The target was a bacterial HTH arsR-type domain-containing protein, with the sequence: MKRDIQKQNEEKLCFELAEFFKIFSDSTRIRILNLLKRQELSVGDIAEELKMHQSAISHQLRILKQSRLVKVRREGKNSFYSLDDEHIEIILQYGIDHINERGK

The starting binder was a nanobody, numbered here sequentially along its chain: QVQLVESGGGLVQAGGTLKLSCAASGSTIIFLLLAWYRQAPGKQRELVASIFVDDSTRYADSVKGRFTISKDNAENTLYLRMNSLKPEDTAVYYCKAFRYSSGRLDKYWGQGTQVTVSS

Co-folded model of the target and the binder:
Amino acid sequence: MKRDIQKQNEEKLCFELAEFFKIFSDSTRIRILNLLKRQELSVGDIAEELKMHQSAISHQLRILKQSRLVKVRREGKNSFYSLDDEHIEIILQYGIDHINERGK
Amino acid sequence: QVQLVESGGGLVQAGGTLKLSCAASGSTIIFLLLAWYRQAPGKQRELVASIFVDDSTRYADSVKGRFTISKDNAENTLYLRMNSLKPEDTAVYYCKAFRYSSGRLDKYWGQGTQVTVSS
Repeated sequence: MKRDIQKQNEEKLCFELAEFFKIFSDSTRIRILNLLKRQELSVGDIAEELKMHQSAISHQLRILKQSRLVKVRREGKNSFYSLDDEHIEIILQYGIDHINERGK
Repeated sequence: QVQLVESGGGLVQAGGTLKLSCAASGSTIIFLLLAWYRQAPGKQRELVASIFVDDSTRYADSVKGRFTISKDNAENTLYLRMNSLKPEDTAVYYCKAFRYSSGRLDKYWGQGTQVTVSS
């Protein structure tokens, strides 16, 4: 009984981790997240920086917002995006450090 | 609903040791990221230490070599062992947890435990 619960929890963790890292499997989403480190940008600003259409950027931002990785502040008709929490940057940094450690 | 409860705070003389605990109530949950924060009166809350799901850790420069973060997944408990305590370590210490579930990153804060270091 306790072993079945522990096994179920381990399988749930693996599924949740896999779903979490799927967000980071798209290079555009990673580029957006890196741009939003310690700053707030409009859709137009992000699109200009990444040299992409605003509609594509808006689509990616909606995915990130639904996942609670970014938040939006509305000012009139303008929408400004930032990381939902300072800890998103920390999670990104753990991944970057892992890659750098293996490259050494 | 996940609740985080900190304990182990108190009054200690400079140079002393304390071990803080943060227990997660509810079902057994493995978190993506767990962290300790502290807030001294009149100051902004600052990150002290964090531990990722793969057991990788990070520390603020001010506590490196003195504090150790650890976790026990079976007990759903996060720890902070604080050695060589200084008066500037005086603060309310909070735990924070992150879980990715149902397509969303969920965040939880504890209510804090007071640590006071006298000189």

All structures and binding effects described here were predicted by computation, and none was measured in a laboratory.

The first candidate swapped L33A in the binder's CDR1 and R58Y in CDR2, and its predicted affinity was higher than that of the starting design. L33 had rested against the target's I90, I91 and Y94, whereas alanine made no lasting contact. R58 had touched target Q93 and Y94 and formed a salt bridge with D97, while tyrosine lay against I90. Elsewhere, binder S50 lost its hydrogen bonds to Y94, F52 reached I90, and T28 gained a hydrogen bond to N9. The pair may have let CDR2 settle differently on this hydrophobic helix face, although neither swap was isolated. This candidate became the template.

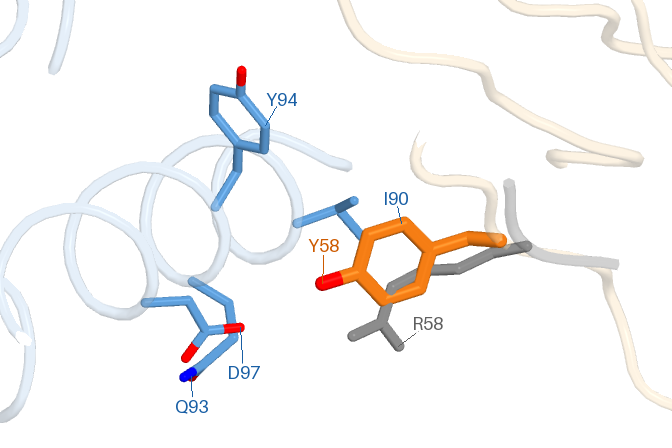
R58Y beside target I90, Q93, Y94 and D97, with the old side chain in gray, the new one in orange and target residues in blue. Each close-up shows one of several predicted models, with close polar atoms joined by dashes; the description keeps to bonds found in a majority of the models.

F52S, in CDR2, was predicted to be severely damaging. The phenylalanine had covered target I90, I91 and Y94, and with serine the binder could not be placed reliably. A small polar side chain probably left this hydrophobic patch uncovered.

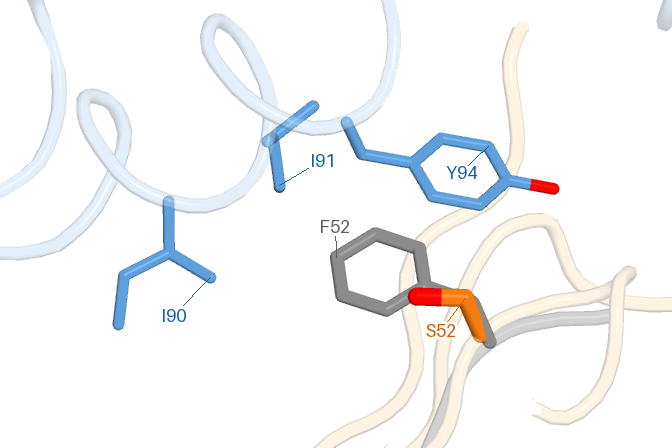
F52S laid onto the template's pose, with target I90, I91 and Y94.

With F98L in CDR3, predicted affinity increased. Phenylalanine had contacted target I91, whereas leucine sat against H87. Binder L105 also shifted from target L69 to R68, and Y100 lost touch with I23. The smaller, still hydrophobic side chain may have fitted better beside H87, and the swap was kept in the template.

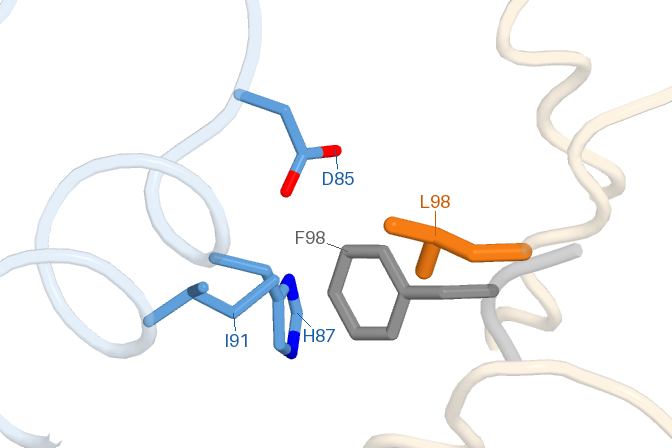
F98L with target D85, H87 and I91.

Combining I30N, F52H, Y58Q and R99N gave what was expected to be a much weaker binder. In the template, I30 lay along target N9, E10 and L13, F52 and Y58 shared I90, and R99 formed a salt bridge with E16. No dependable complex emerged once nonpolar surface and charge were removed together. The failure was consistent with a need for F52, but could not be assigned to one swap.

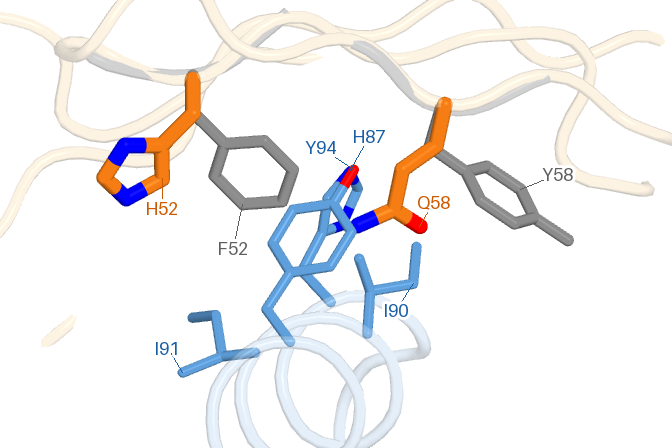
F52H and Y58Q laid onto the template's pose, with target H87, I90, I91 and Y94.

The CDR3 swaps Y100W and K107R were together expected to hurt. Tryptophan kept the tyrosine's contacts with target E19 and F20 and extended to E16, I23, S67 and L69. Arginine retained the lysine's salt bridge to D84 and added another to D85. Binder L105 lost its contact with R68, but the otherwise richer interface did not explain the decline.

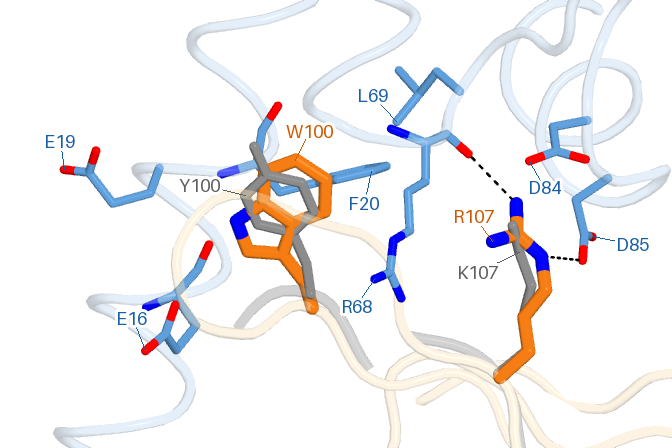
Y100W and K107R with target E16, E19, F20, R68, L69, D84 and D85.

Predicted affinity decreased sharply for a candidate carrying T28S, L98F, S101A and D106N. In the template, T28 made a backbone hydrogen bond with target N9, L98 touched H87, S101 grazed E16, and D106 paired with R68. The candidate's binding mode was unresolved, so no new contacts could be read. Reversing the favorable F98L may have contributed.

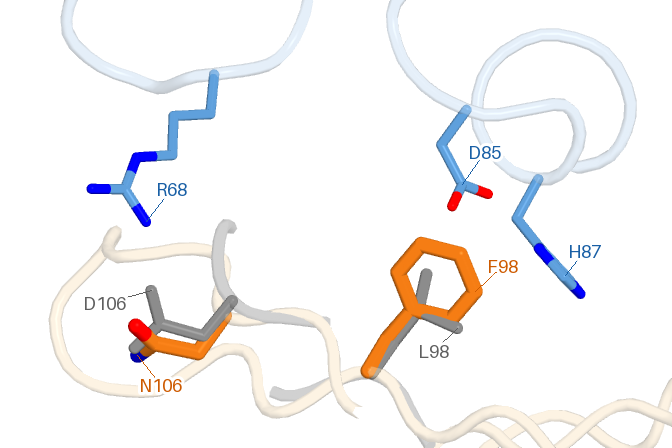
L98F and D106N laid onto the template's pose, with target R68, D85 and H87.

Y58Q, L98I, G103A and D106E were jointly predicted to be highly damaging, and again no reliable complex was obtained. The swaps removed the binder's ring from target I90, altered the branching beside H87, added a methyl group near Q66 and S67, and lengthened the acid facing R68. Even modest changes of shape can disturb a loop, but their individual costs were unknown.

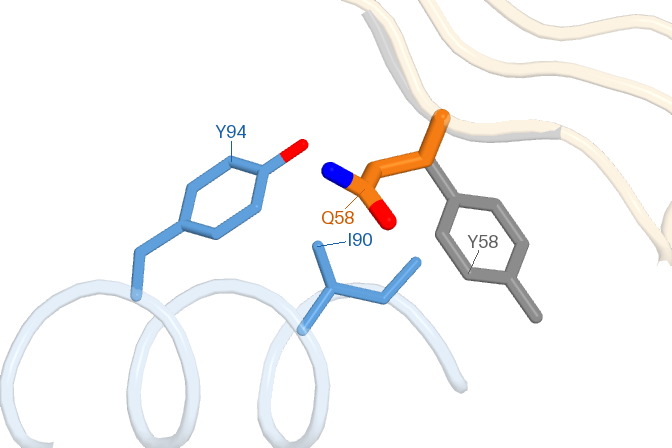
Y58Q laid onto the template's pose, with target I90 and Y94.

The next candidate, with L34M in CDR1, D54G and S56A in CDR2, and D106N in CDR3, was expected to be a stronger binder. Positions 34 and 54 had no persistent target contact before or after, and position 56 still only brushed Y94. N106 replaced the salt bridge to target R68 with a hydrogen bond. Binder Y100 and R104 gained contact with S67, and K107 bonded to the backbone of D84. Removing acidic side chains may have suited the target's many nearby carboxylates, or the loops may have settled better. All four swaps entered the template, with no way to divide the credit.

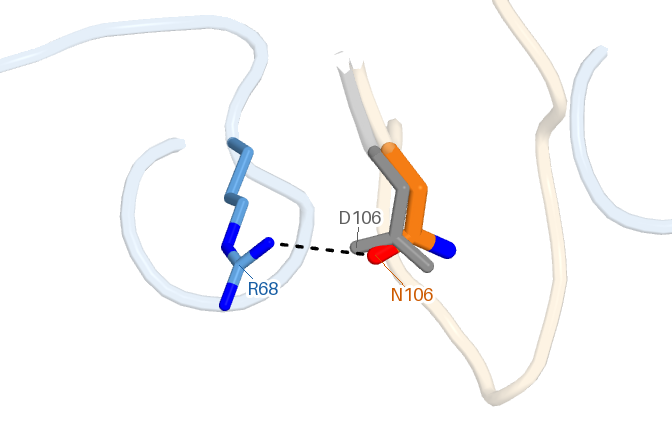
D106N with target R68.

Predicted affinity was lower with I30T and L105F. Threonine kept the isoleucine's contact with target L13 but lost N9 and E10. Phenylalanine preserved the leucine's backbone hydrogen bond to S67 and contact with R68, while also reaching F20, D85 and I88. Either the reduced CDR1 contact or crowding by the ring could have been responsible.

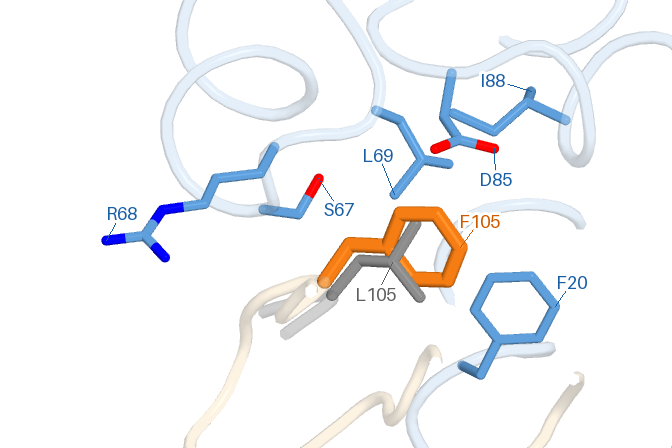
L105F with target F20, S67, R68, L69, D85 and I88.

L98F paired with R104I was also expected to hurt. F98 touched target D85 as well as H87. I104 removed a positive charge from beside target R68 but lost the arginine's contact with S67. Binder Y100 left S67 too, and the hydrogen bonds from N106 to R68 and from K107 to the D84 backbone disappeared. This suggested a less favorable seating of CDR3, despite some new hydrophobic contacts.

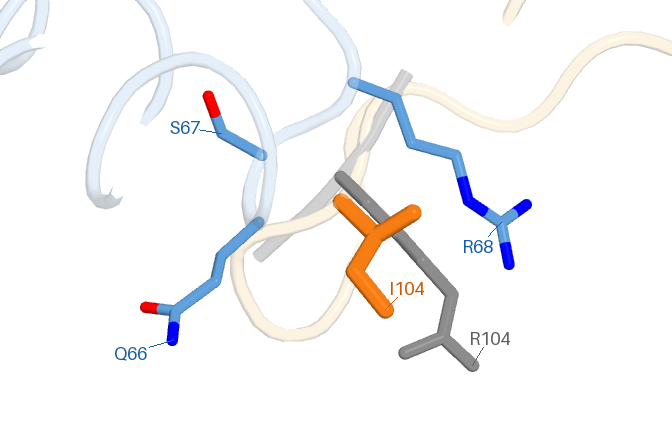
R104I with target Q66, S67 and R68.

R104P alone lowered predicted affinity. Proline still touched target S67 and R68 without the charge repulsion, while binder K107 moved its hydrogen bond from the backbone of D84 to that of R68. These small changes did not clearly explain the loss, though proline may have constrained the loop.

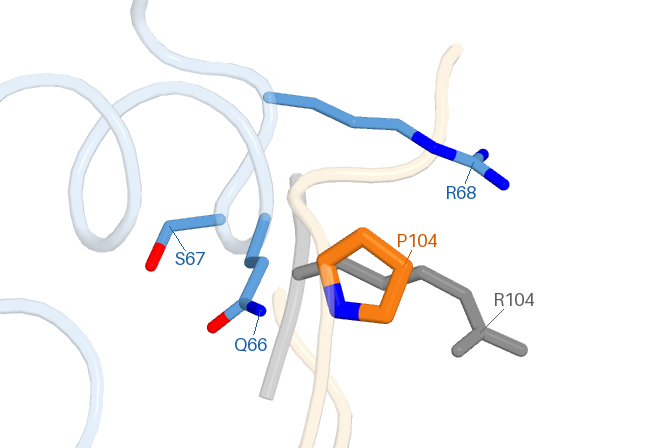
R104P with target Q66, S67 and R68.

The single swap L105H was predicted to be damaging. Histidine kept the backbone hydrogen bond to target S67 and the contact with R68, and added I88. However, binder R104 lost S67, and K107 no longer bonded to the D84 backbone. As with phenylalanine, a ring may have fitted here less well than leucine.

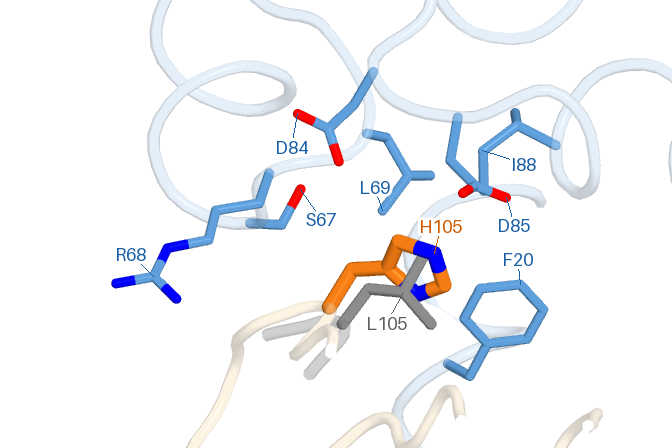
L105H with target F20, S67, R68, L69, D84, D85 and I88.

A candidate with T28S, A33L, Y100W and S101R was expected to be a weaker binder. S28 lost the threonine's hydrogen bonds to target N9, L33 pressed more closely on H87, and W100 added I23 and L69. R101, like the serine, only skimmed E16. CDR1 appeared to rearrange: F31 met target N9, K12 and L13, while I30 left E10 and L13, and L32 left F20. That shift may have outweighed the added contacts.

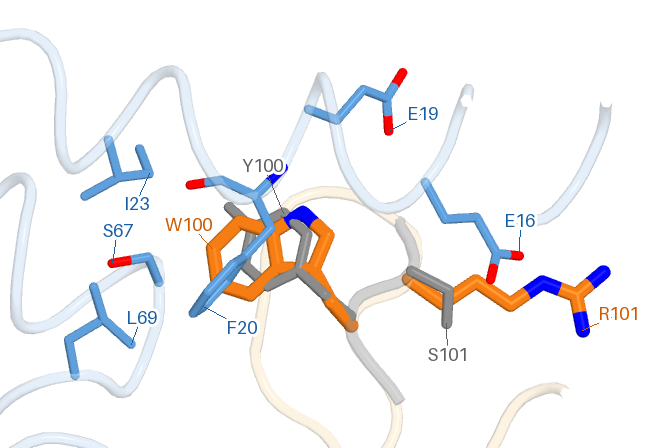
Y100W and S101R with target E16, E19, F20, I23, S67 and L69.

Predicted affinity decreased with A33L, L98F, Y100F and N106D. L33 again leaned on target H87, F98 added D85, F100 matched the tyrosine's contacts, and D106 restored the salt bridge to R68. Binder K107 lost its hydrogen bond to the D84 backbone and its close fit against D85. The result agreed with the earlier preference for L98, although the swaps were not separated.

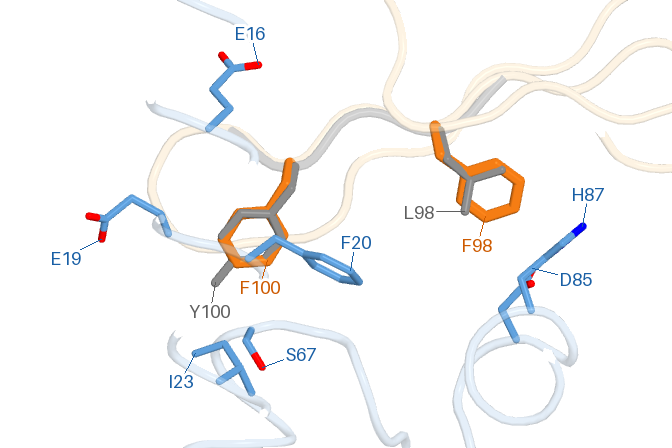
Y100F and L98F with target E16, E19, F20, I23, S67, D85 and H87.

V53S, Y58R, Y100F and R104Q were together predicted to be tolerated, with little net change. S53 kept target L13 but lost L17, and R58 still touched I90 while approaching the like-charged R38. F100 retained E19, F20 and S67. Q104 replaced repulsion from R68 with hydrogen bonds to that residue and the Q66 backbone. Gains in CDR3 may have offset losses in CDR2, and the template was retained.

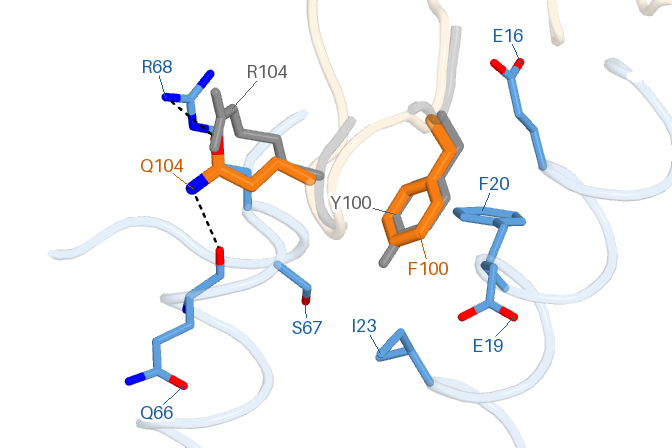
Y100F and R104Q with target E16, E19, F20, I23, Q66, S67 and R68.

S102G, in CDR3, left predicted affinity essentially unchanged. Neither serine nor glycine made a lasting contact with the target, which probably explained the indifference. The swap was not adopted.

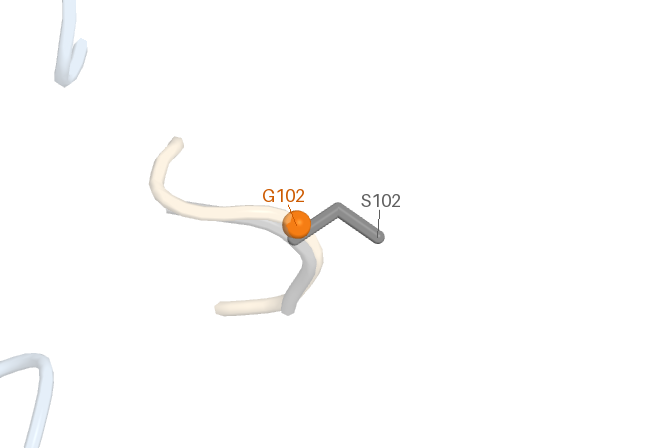
S102G, with no target residue close enough to be drawn.

The best design overall was therefore the template carrying L33A, L34M, D54G, S56A, R58Y, F98L and D106N. Its interface was modelled with confidence, and its predicted affinity was far higher than at the start.

Its sequence was: QVQLVESGGGLVQAGGTLKLSCAASGSTIIFLAMAWYRQAPGKQRELVASIFVGDATYYADSVKGRFTISKDNAENTLYLRMNSLKPEDTAVYYCKALRYSSGRLNKYWGQGTQVTVSS

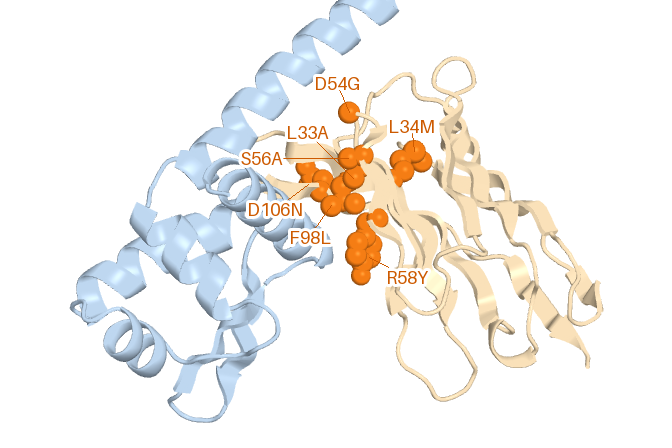
The final complex, with the target in pale blue, the binder in pale orange and side chains that differ from the start as orange spheres.

Overall, the predictions favored hydrophobic cover of the target's H87, I90 and I91. The clearest preferences were the binder's F52, which serine could not replace, and leucine over phenylalanine at 98, with A33 and Y58 supported only as a pair. On the target's N-terminal helix, the best design placed T28 at N9, nonpolar I30 and V53 at L13, L32 and Y100 at F20, and basic R99 at E16. Binder K96 and K107 complemented target D85 and D84, while L105 held the S67 backbone and neutral N106 bonded to R68. The predictions argued against proline at 104, histidine at 105 and, less certainly because other swaps accompanied them, phenylalanine at 105 and tryptophan at 100. Larger side chains and added salt bridges did not in themselves raise predicted affinity.